Engineer: The target is RTX toxin-activating lysine-acyltransferase: MQPNTVDAQALGLAMQLLFKTDRKRFSIAAAYVWLWPAIRLGQLVTIEDEDGVWTGYALWAYLTPETANHLVLQDPPFLPISDWNEGDQLWILDFVAIPGHHRRLARALRHRLRPHFKQAHRLVRDKTGAMLGTKTYTLRKDG

The starting antibody Fv, numbered sequentially along each chain, is: VH: QVQLVQSGAEVKKPGASVKVSCKAFGYTYNSYIIHWVRQAPGQGLEWVGWILFVNGEANYAQKFQGRVTMTRDTSISTAYMELSRLRSDDTAVYYCARDPMSSLKYIIWGQGTMVTVSS VL: DIQMTQSPSSVSASVGDRVTIACRASESVDDFLNWYQQRPGKAPQLLIYAADELASGVPSRFSGSGSGTDFTLTINSLQPEDFATYYCQQLYKAPFTFGGGTKLEIK

Here is the predicted structure of the unmutated complex.
Amino acid sequence: MQPNTVDAQALGLAMQLLFKTDRKRFSIAAAYVWLWPAIRLGQLVTIEDEDGVWTGYALWAYLTPETANHLVLQDPPFLPISDWNEGDQLWILDFVAIPGHHRRLARALRHRLRPHFKQAHRLVRDKTGAMLGTKTYTLRKDG
Amino acid sequence: QVQLVQSGAEVKKPGASVKVSCKAFGYTYNSYIIHWVRQAPGQGLEWVGWILFVNGEANYAQKFQGRVTMTRDTSISTAYMELSRLRSDDTAVYYCARDPMSSLKYIIWGQGTMVTVSS
Amino acid sequence: DIQMTQSPSSVSASVGDRVTIACRASESVDDFLNWYQQRPGKAPQLLIYAADELASGVPSRFSGSGSGTDFTLTINSLQPEDFATYYCQQLYKAPFTFGGGTKLEIK
């Protein structure tokens, strides 16, 4: 399948960002597995500097409880693109920013997701990518 | 690049139903929300509800609960809003608006569908 | 439901003027507030999201400010294309209500 120009540019901008972070040691394959589905599906938010260079991104999927359980239990975790949109649980799959920009990224993510979702879940991994656990955030207290 | 095209104007009698369609053209992947907003002639904007396109979950303003149904058909990239038991004060332009939930793409609006309810 | 009150309902101004439009929410909406511009016979267009962030392609003469219940859209140095109706919308809690609109007319 051929990406459009915007999707290809997004992947390039994501790679430029990854080189500035702990993620620079990820294989091209690992980066592709997470970034490409998110870009293709439009399930990401970014923050940028004045030149349009990305200073952060976050990715999410809509998982069934079954898919989420499988993802939590897998090492290494894997999520086929067909599973990114099957459920109603909001899972943050990646959250990456250059130093000093994490709060701005969190604000951007909150503004995109809170109007429609009460909570979000994420995987917690160490620097090697190994699974440490999960975390749940309340986005909205009432419905 | 992405464009929303809505179905044509409708004239209905009180008590009837109307179903407005909103078809997306362009980009093929569709993780987004469709909002429905209406505007009576000479009046402001009124939020009707939204549907999450990927799974069909919908949320409606209380004013429309029991009279509105939002659905979608992912195979043809089309969202629908059906409003039943129409009254003269339902006369309005009905807009769909695609909220991509992504900083890569901005909200876009359909051209609007005029629904006129008259006896 | 959160009520959104815009003021003024209309304003007359000249090209080059600075105009300020207010939007007040009946309860805190944090910074979950959008501003839209609507020309006659056209669909609305997004100007400002998250209270103060310009949408892509929107001229820098537009700015937004505020949080909680009180919000402001400011247009510096009005241009002929800016004569339209402006709406705020809260996205804090459904139903995602709009303000009543402010019609900006040429003097």
């Amino acid at each position: 399948m051929q990406p459009n120009t915007v999707d290809a540019q997004a992947l390039g901008l994501a790679m430029q960002l990854l080189f500035k972070t702990d993620r620079k040691r990820f294989s091209i394959a690992a980066a592709y597995v997470w970034l490409w589905p998110a870009i293709r599906l439009g399930q990401l938010v970014t923050i940028e500097d004045e030149d349009g260079v990305w200073t952060g991104y976050a990715l999410w999927a809509y998982l069934t409880p079954e898919t989420a359980n499988h993802l939590v239990l897998q090492d290494p975790p894997f999520l086929p693109i067909s599973d990114w949109n099957e459920g109603d649980q909001l899972w943050i799959l990646d959250f990456v920013a250059i130093p000093g920009h994490h709060r701005r990224l969190a604000r951007a993510l909150r503004h995109r997701l809170r109007p429609h979702f009460k909570q979000a879940h994420r995987l917690v991994r160490d620097k090697t990518g190994a699974m440490l656990g999960t975390k749940t955030y309340t986005l909205r207290k009432d419905g | 690049q992405v464009q929303l095209v809505q179905s044509g104007a409708e004239v209905k009698k009180p008590g009837a139903s109307v179903k407005v369609s909103c078809k997306a053209f362009g980009y093929t992947y569709n993780s987004y929300i469709i909002h429905w907003v209406r505007q009576a002639p000479g009046q402001g904007l009124e939020w009707v509800g939204w549907i999450l396109f990927v799974n069909g979950e919908a949320n409606y303003a209380q004013k429309f609960q029991g009279r509105v149904t939002m659905t979608r058909d992912t195979s043809i990239s089309t969202a629908y809003m059906e409003l039943s038991r129409l009254r003269s004060d339902d006369t309005a332009v009905y807009y769909c608006a695609r909220d991509p939930m992504s900083s890569l793409k901005y909200i876009i609006w359909g051209q609007g569908t005029m629904v006129t309810v008259s006896s | 439901d959160i009520q959104m009150t815009q003021s003024p309902s209309s304003v007359s101004a000249s090209v080059g003027d600075r105009v300020t439009i207010a939007c007040r929410a009946s309860e805190s909406v944090d910074d979950f507030l959008n501003w839209y511009q609507q020309r006659p016979g056209k669909a609305p267009q997004l100007l400002i999201y998250a209270a103060d962030e310009l949408a892509s392609g929107v001229p820098s003469r537009f700015s937004g400010s505020g949080s909680g219940t009180d919000f402001t859209l400011t247009i510096n140095s009005l241009q002929p294309e800016d004569f339209a109706t402006y709406y705020c919308q809260q996205l804090y809690k459904a139903p995602f209500t709009f303000g009543g609109g402010t019609k900006l007319e040429i003097k």

Analyst: All structures and binding effects here are computed predictions, not experimental findings.

Engineer: The first mutant is VL Y92F. The tyrosine rests against target R114 and hydrogen-bonds to it through its own backbone. What happens?

Analyst: The modelled interface is essentially unchanged, so the starting design remains the parent sequence. Phenylalanine keeps both contacts, suggesting that the hydroxyl adds little here.

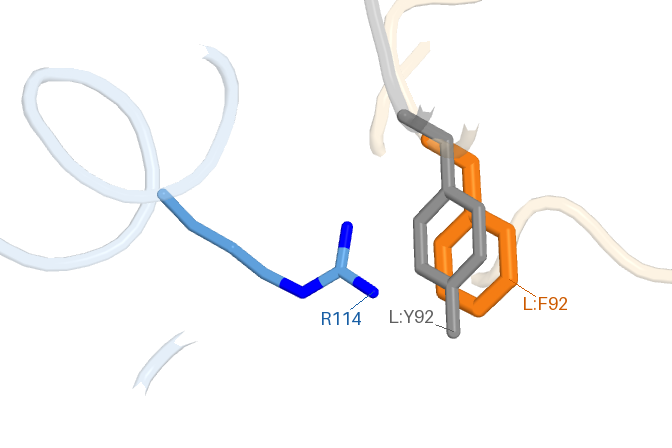
VL Y92F beside target R114, with the old side chain gray, the new one orange and the target blue. These views use one predicted model apiece and draw its polar contacts as dashes; the text goes by what most predictions agree on, which may be fewer bonds.

Engineer: What about VL D30P/D31N? VL D30 forms a salt bridge with target R110, while VL D31 pairs with target R107 and hydrogen-bonds to H111.

Analyst: The calculation strongly disfavors it. No reliable pose emerges, so the new contacts are unknown. Removing two negative charges beside a basic helix could be responsible, as could proline's constraint on the loop.

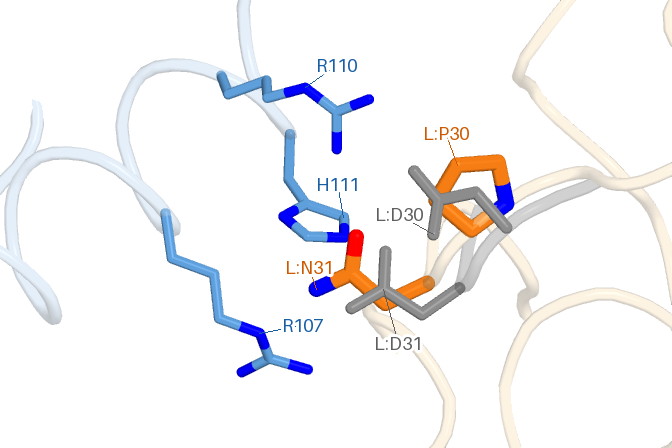
VL D30P/D31N laid onto the parent's pose, with target R107, R110 and H111.

Engineer: VH Y29, in CDR-H1, lies against target R40 and L41 and hydrogen-bonds to R40. How does VH Y29K fare?

Analyst: The modelled interface improves greatly, and this becomes the parent sequence. Lysine keeps the packing, adding a salt bridge to target D7 and a hydrogen bond to the backbone of target I39. Its hydrocarbon stem probably stands in for the ring while its charged tip reaches the acid.

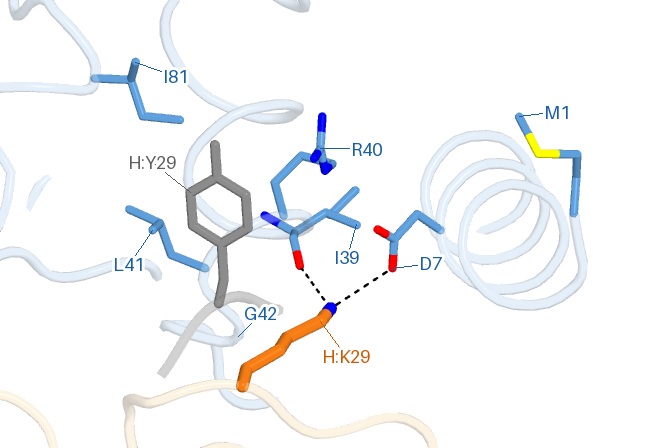
VH Y29K among target residues including D7, I39, R40 and L41.

Engineer: VL F32S replaces a ring touching target R110, H111, R114 and P115. What follows?

Analyst: The modelled interface deteriorates sharply. Serine offers only a hydrogen bond to target R114, and VL D30 switches its salt bridge from target R110 to R114. A small polar group apparently cannot replace broad packing across the end of this helix.

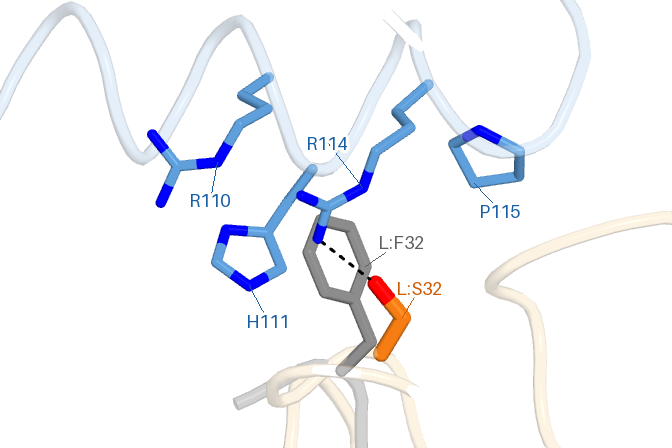
VL F32S with target R110, H111, R114 and P115.

Engineer: And VH I33T/VL F32Y? That edits the same ring, plus an isoleucine lying against target H116.

Analyst: It is disfavored by the calculation. Threonine still touches target H116. Tyrosine hydrogen-bonds to target R110 but leaves P115, and VL D30 loses its salt bridge. The hydroxyl may disturb a close fit, though either edit could carry the cost.

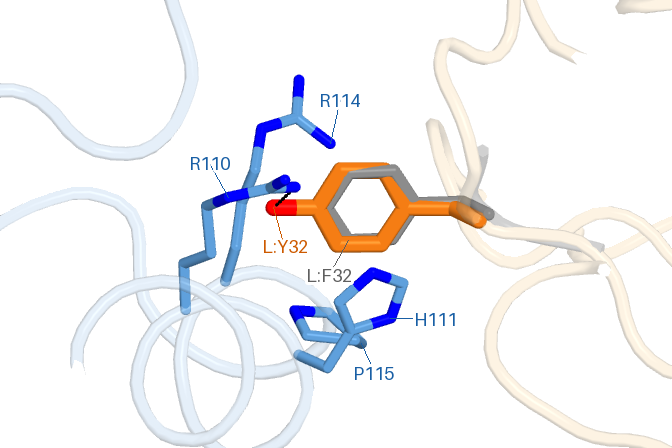
VL F32Y beside target R110, H111, R114 and P115.

Engineer: VH L52 contacts target Y62 and F117, and VL E53 pairs with target R107. What does VH L52V/VL E53Q do?

Analyst: The modelled interface deteriorates markedly. Valine makes no lasting contact, and glutamine only grazes target R107. Shorter reach and lost charge are both plausible causes.

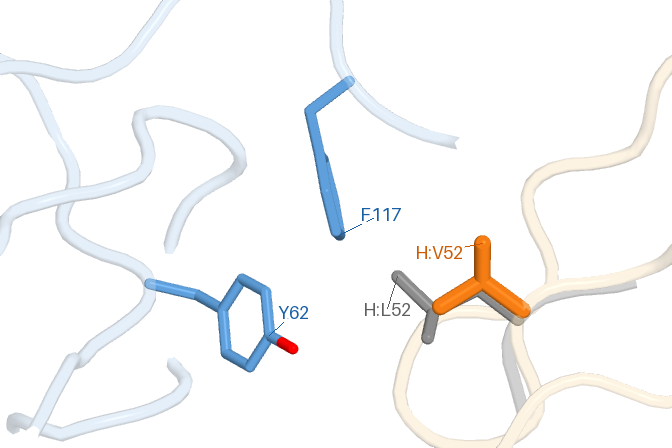
VH L52V with target Y62 and F117.

Engineer: Take VH W50S/VL A50Q. The tryptophan leans on target H116, while the alanine touches target H111 and bonds to R107 through its own backbone.

Analyst: The calculation disfavors this pair. Glutamine preserves alanine's contacts, whereas serine has no stable partner, and VH L104 and VL D31 stop packing against target H111. Losing the large ring is a likely contributor, but it is not tested alone.

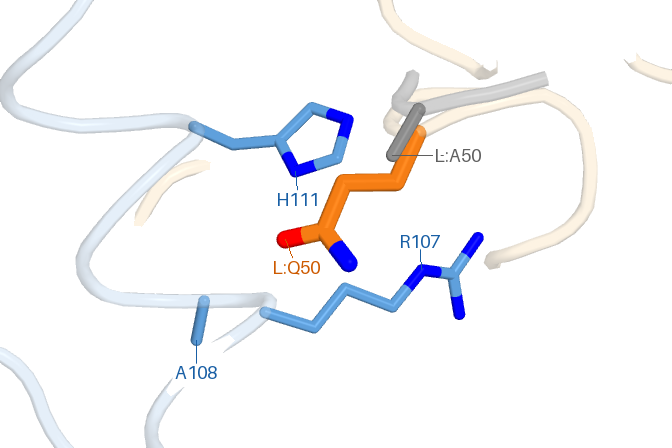
VL A50Q near target R107, A108 and H111.

Engineer: VH S31 sits against target Q43. What comes of VH S31R?

Analyst: It is heavily disfavored by the calculation. Arginine reaches target Y62 and hydrogen-bonds to N85, but VH L52 and VH V54 both lose target Y62, and the leucine also loses F117. The long side chain probably crowds its neighbors.

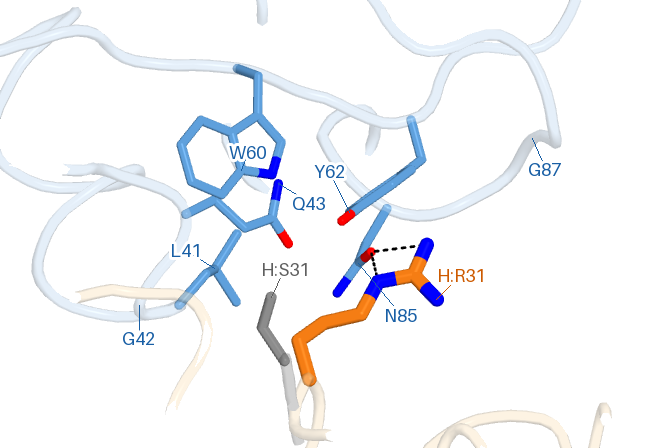
VH S31R among target residues including Q43, W60, Y62 and N85.

Engineer: VH K29Y/M101I restores the tyrosine in place of the lysine paired with target D7, and changes a CDR-H3 methionine contacting target W60, R112 and F117. What is the result?

Analyst: The modelled interface deteriorates a great deal. The salt bridge to target D7 gives way to a hydrogen bond, and isoleucine keeps target W60 and R112 but misses F117. The earlier single edit at VH 29 suggests that losing lysine explains much of this, leaving isoleucine's share uncertain.

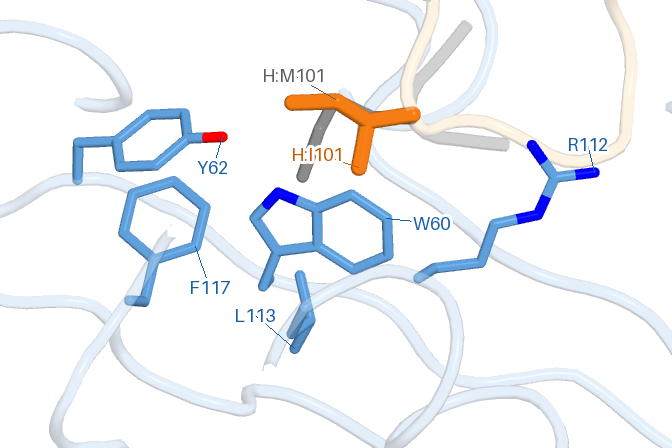
VH M101I with target residues including W60, R112 and F117.

Engineer: VH S102 only brushes the target, around L44, V45 and T46. How does VH S102F compare?

Analyst: The calculation disfavors it. Phenylalanine settles against target L44, so the contacts do not readily explain the decline.

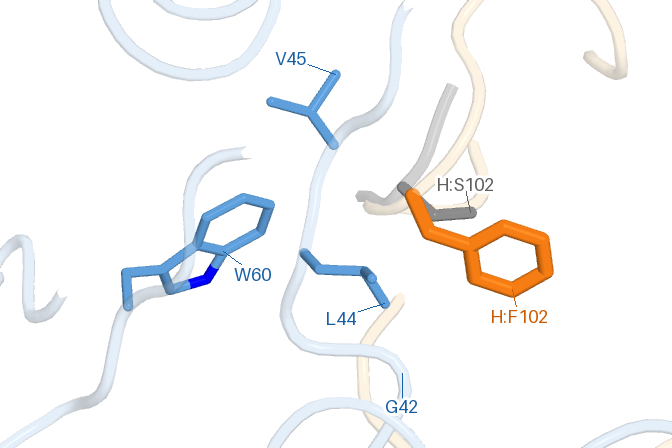
VH S102F beside target G42, L44, V45 and W60.

Engineer: VH E57 has no consistent target partner, and VL L91 just skims target P115. What about VH E57N/VL L91Y?

Analyst: The modelled interface improves, and both edits join VH Y29K in the parent sequence. Asparagine hydrogen-bonds to target D88, while tyrosine bonds to target H111 and lies across H111 and P115. Hydrogen bonds also appear from VH W50 to target H116 and from VL Y92 to target R114. Removing an acid near another acid may help, as may filling space with a ring.

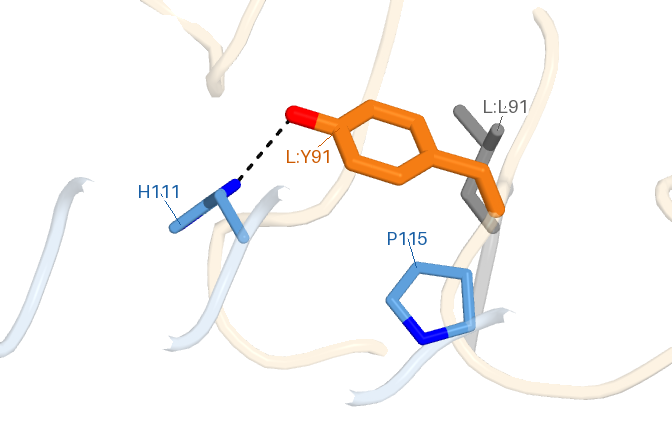
VL L91Y with target H111 and P115.

Engineer: VH I33V/N57R changes the isoleucine against target H116 and the asparagine now bonded to target D88. Where does that land?

Analyst: It is about level in the calculation, so the parent sequence stays. Valine retains target H116. Arginine leaves target D88 for F117 and a bond to the backbone of H116, while VH S31 and VH W50 each lose a hydrogen bond. Gains and losses may cancel.

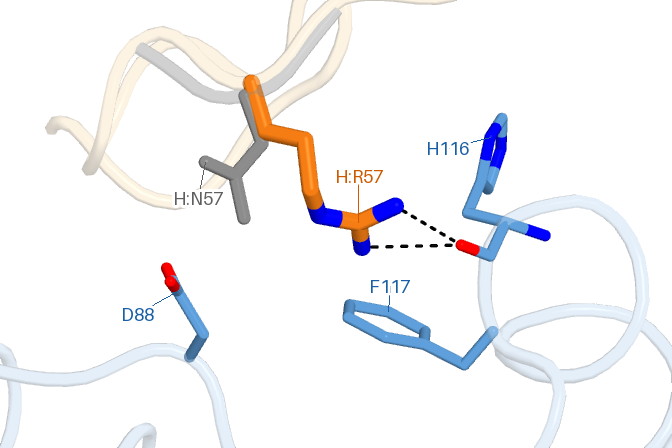
VH N57R near target D88, H116 and F117.

Engineer: And VH S102Y/L104D? The serine lightly touches the target's L44 to T46 strand, and the leucine rests on target R112.

Analyst: The modelled interface is neither better nor worse, and neither edit is kept. Tyrosine hydrogen-bonds to target D7 and meets A10, G42 and L44. Aspartate finds no firm contact, and VH D99 loses its salt bridge to target R112, perhaps offsetting those additions.

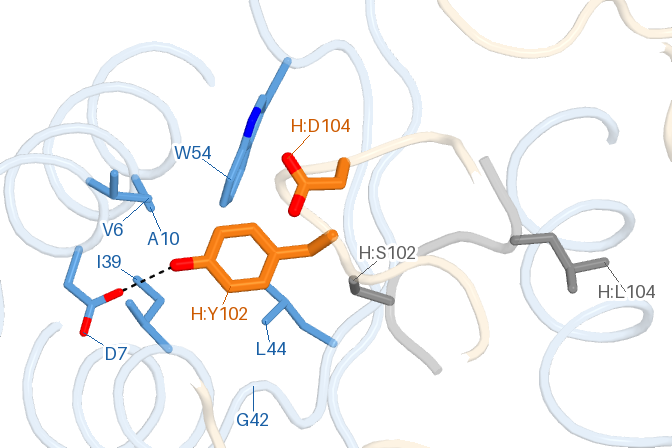
VH S102Y/L104D among target residues including D7, A10, G42 and L44.

Engineer: VH L52V/VL F32N alters the leucine on target Y62 and F117 and the ring on target R110, H111, R114 and P115. What is predicted?

Analyst: The modelled interface deteriorates severely. Valine again loses contact, and asparagine makes only a hydrogen bond to target R114. That resembles VL F32S, so the missing ring could be enough to explain it.

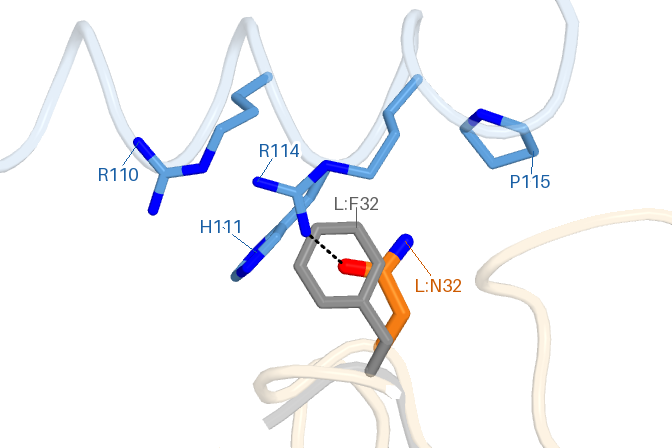
VL F32N with target R110, H111, R114 and P115.

Engineer: VH V54 touches target Y62 and N85, while VL D31 pairs with target R107 and bonds to H111. How does VH V54L/VL D31T do?

Analyst: The calculation shows no clear preference, and the parent sequence stands. Leucine keeps valine's partners, and threonine hydrogen-bonds to both of aspartate's. VH L52 and VH N57 lose contacts while VH Y27 and VH M101 gain some. This salt bridge seems replaceable, at least in this combination.

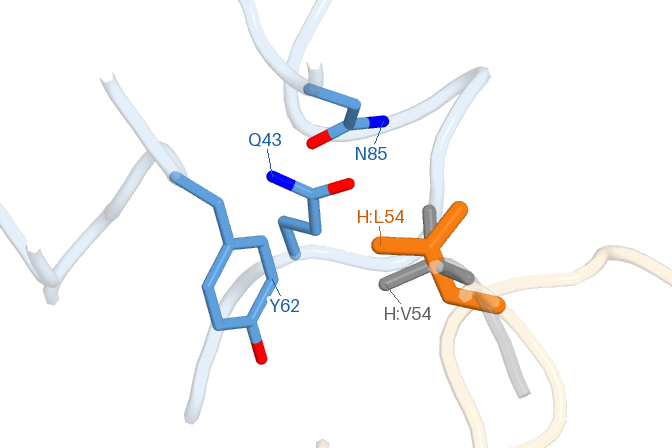
VH V54L beside target Q43, Y62 and N85.

Engineer: Consider VH S31D/VL E53D. The serine hydrogen-bonds to target Q43 and the backbone of L41, and the glutamate pairs with target R107.

Analyst: This mutant is favored by the calculation and becomes the parent sequence. VH D31 nestles against target Q43 and Y62 and hydrogen-bonds to W60 and Y62, while VL D53 keeps the salt bridge. A compact acceptor plausibly suits the donor groups on those two aromatic residues, although neither edit is tested alone.

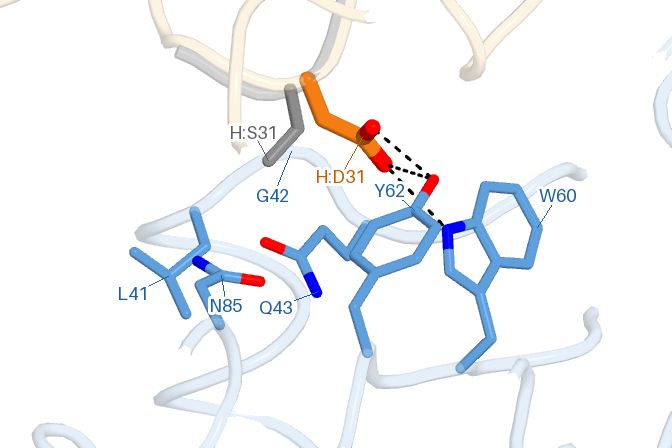
VH S31D among target residues including L41, Q43, W60 and Y62.

Engineer: Which design ranks highest overall?

Analyst: The one carrying VH Y29K/S31D/E57N and VL E53D/L91Y, whose confidently modelled interface is greatly improved over the start: VH: QVQLVQSGAEVKKPGASVKVSCKAFGYTKNDYIIHWVRQAPGQGLEWVGWILFVNGNANYAQKFQGRVTMTRDTSISTAYMELSRLRSDDTAVYYCARDPMSSLKYIIWGQGTMVTVSS VL: DIQMTQSPSSVSASVGDRVTIACRASESVDDFLNWYQQRPGKAPQLLIYAADDLASGVPSRFSGSGSGTDFTLTINSLQPEDFATYYCQQYYKAPFTFGGGTKLEIK

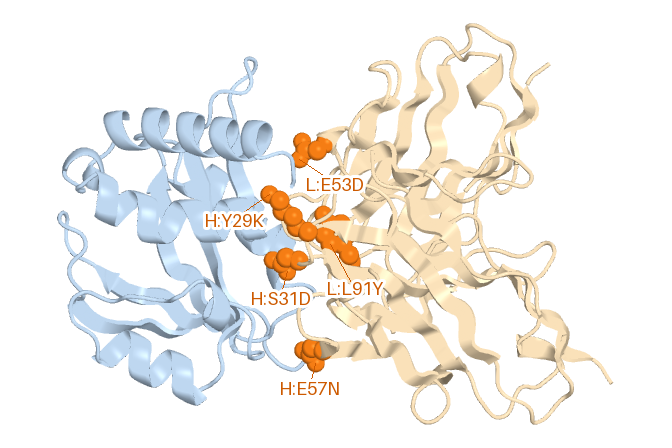
The final complex, with the target pale blue, the binder pale orange and side chains that differ from the start as orange spheres.

Engineer: What does this target want from a binder?

Analyst: The predictions most clearly favor lysine at VH 29, reaching target D7, and phenylalanine at VL 32, covering target R110, H111, R114 and P115. On the less certain evidence of paired edits, they favor aspartate at VH 31 for target W60 and Y62, a neutral hydrogen-bond donor at VH 57 for target D88, and tyrosine at VL 91 for target H111 and P115. They also lean toward acids at VL 30 and VL 53, facing target R110 and R107, and large hydrophobic side chains at VH 50 and VH 52, against target H116 and Y62.

They argue against small polar residues at VL 32, arginine at VH 31, phenylalanine at VH 102, and replacing the acids at VL 30 and VL 31 with proline and asparagine together.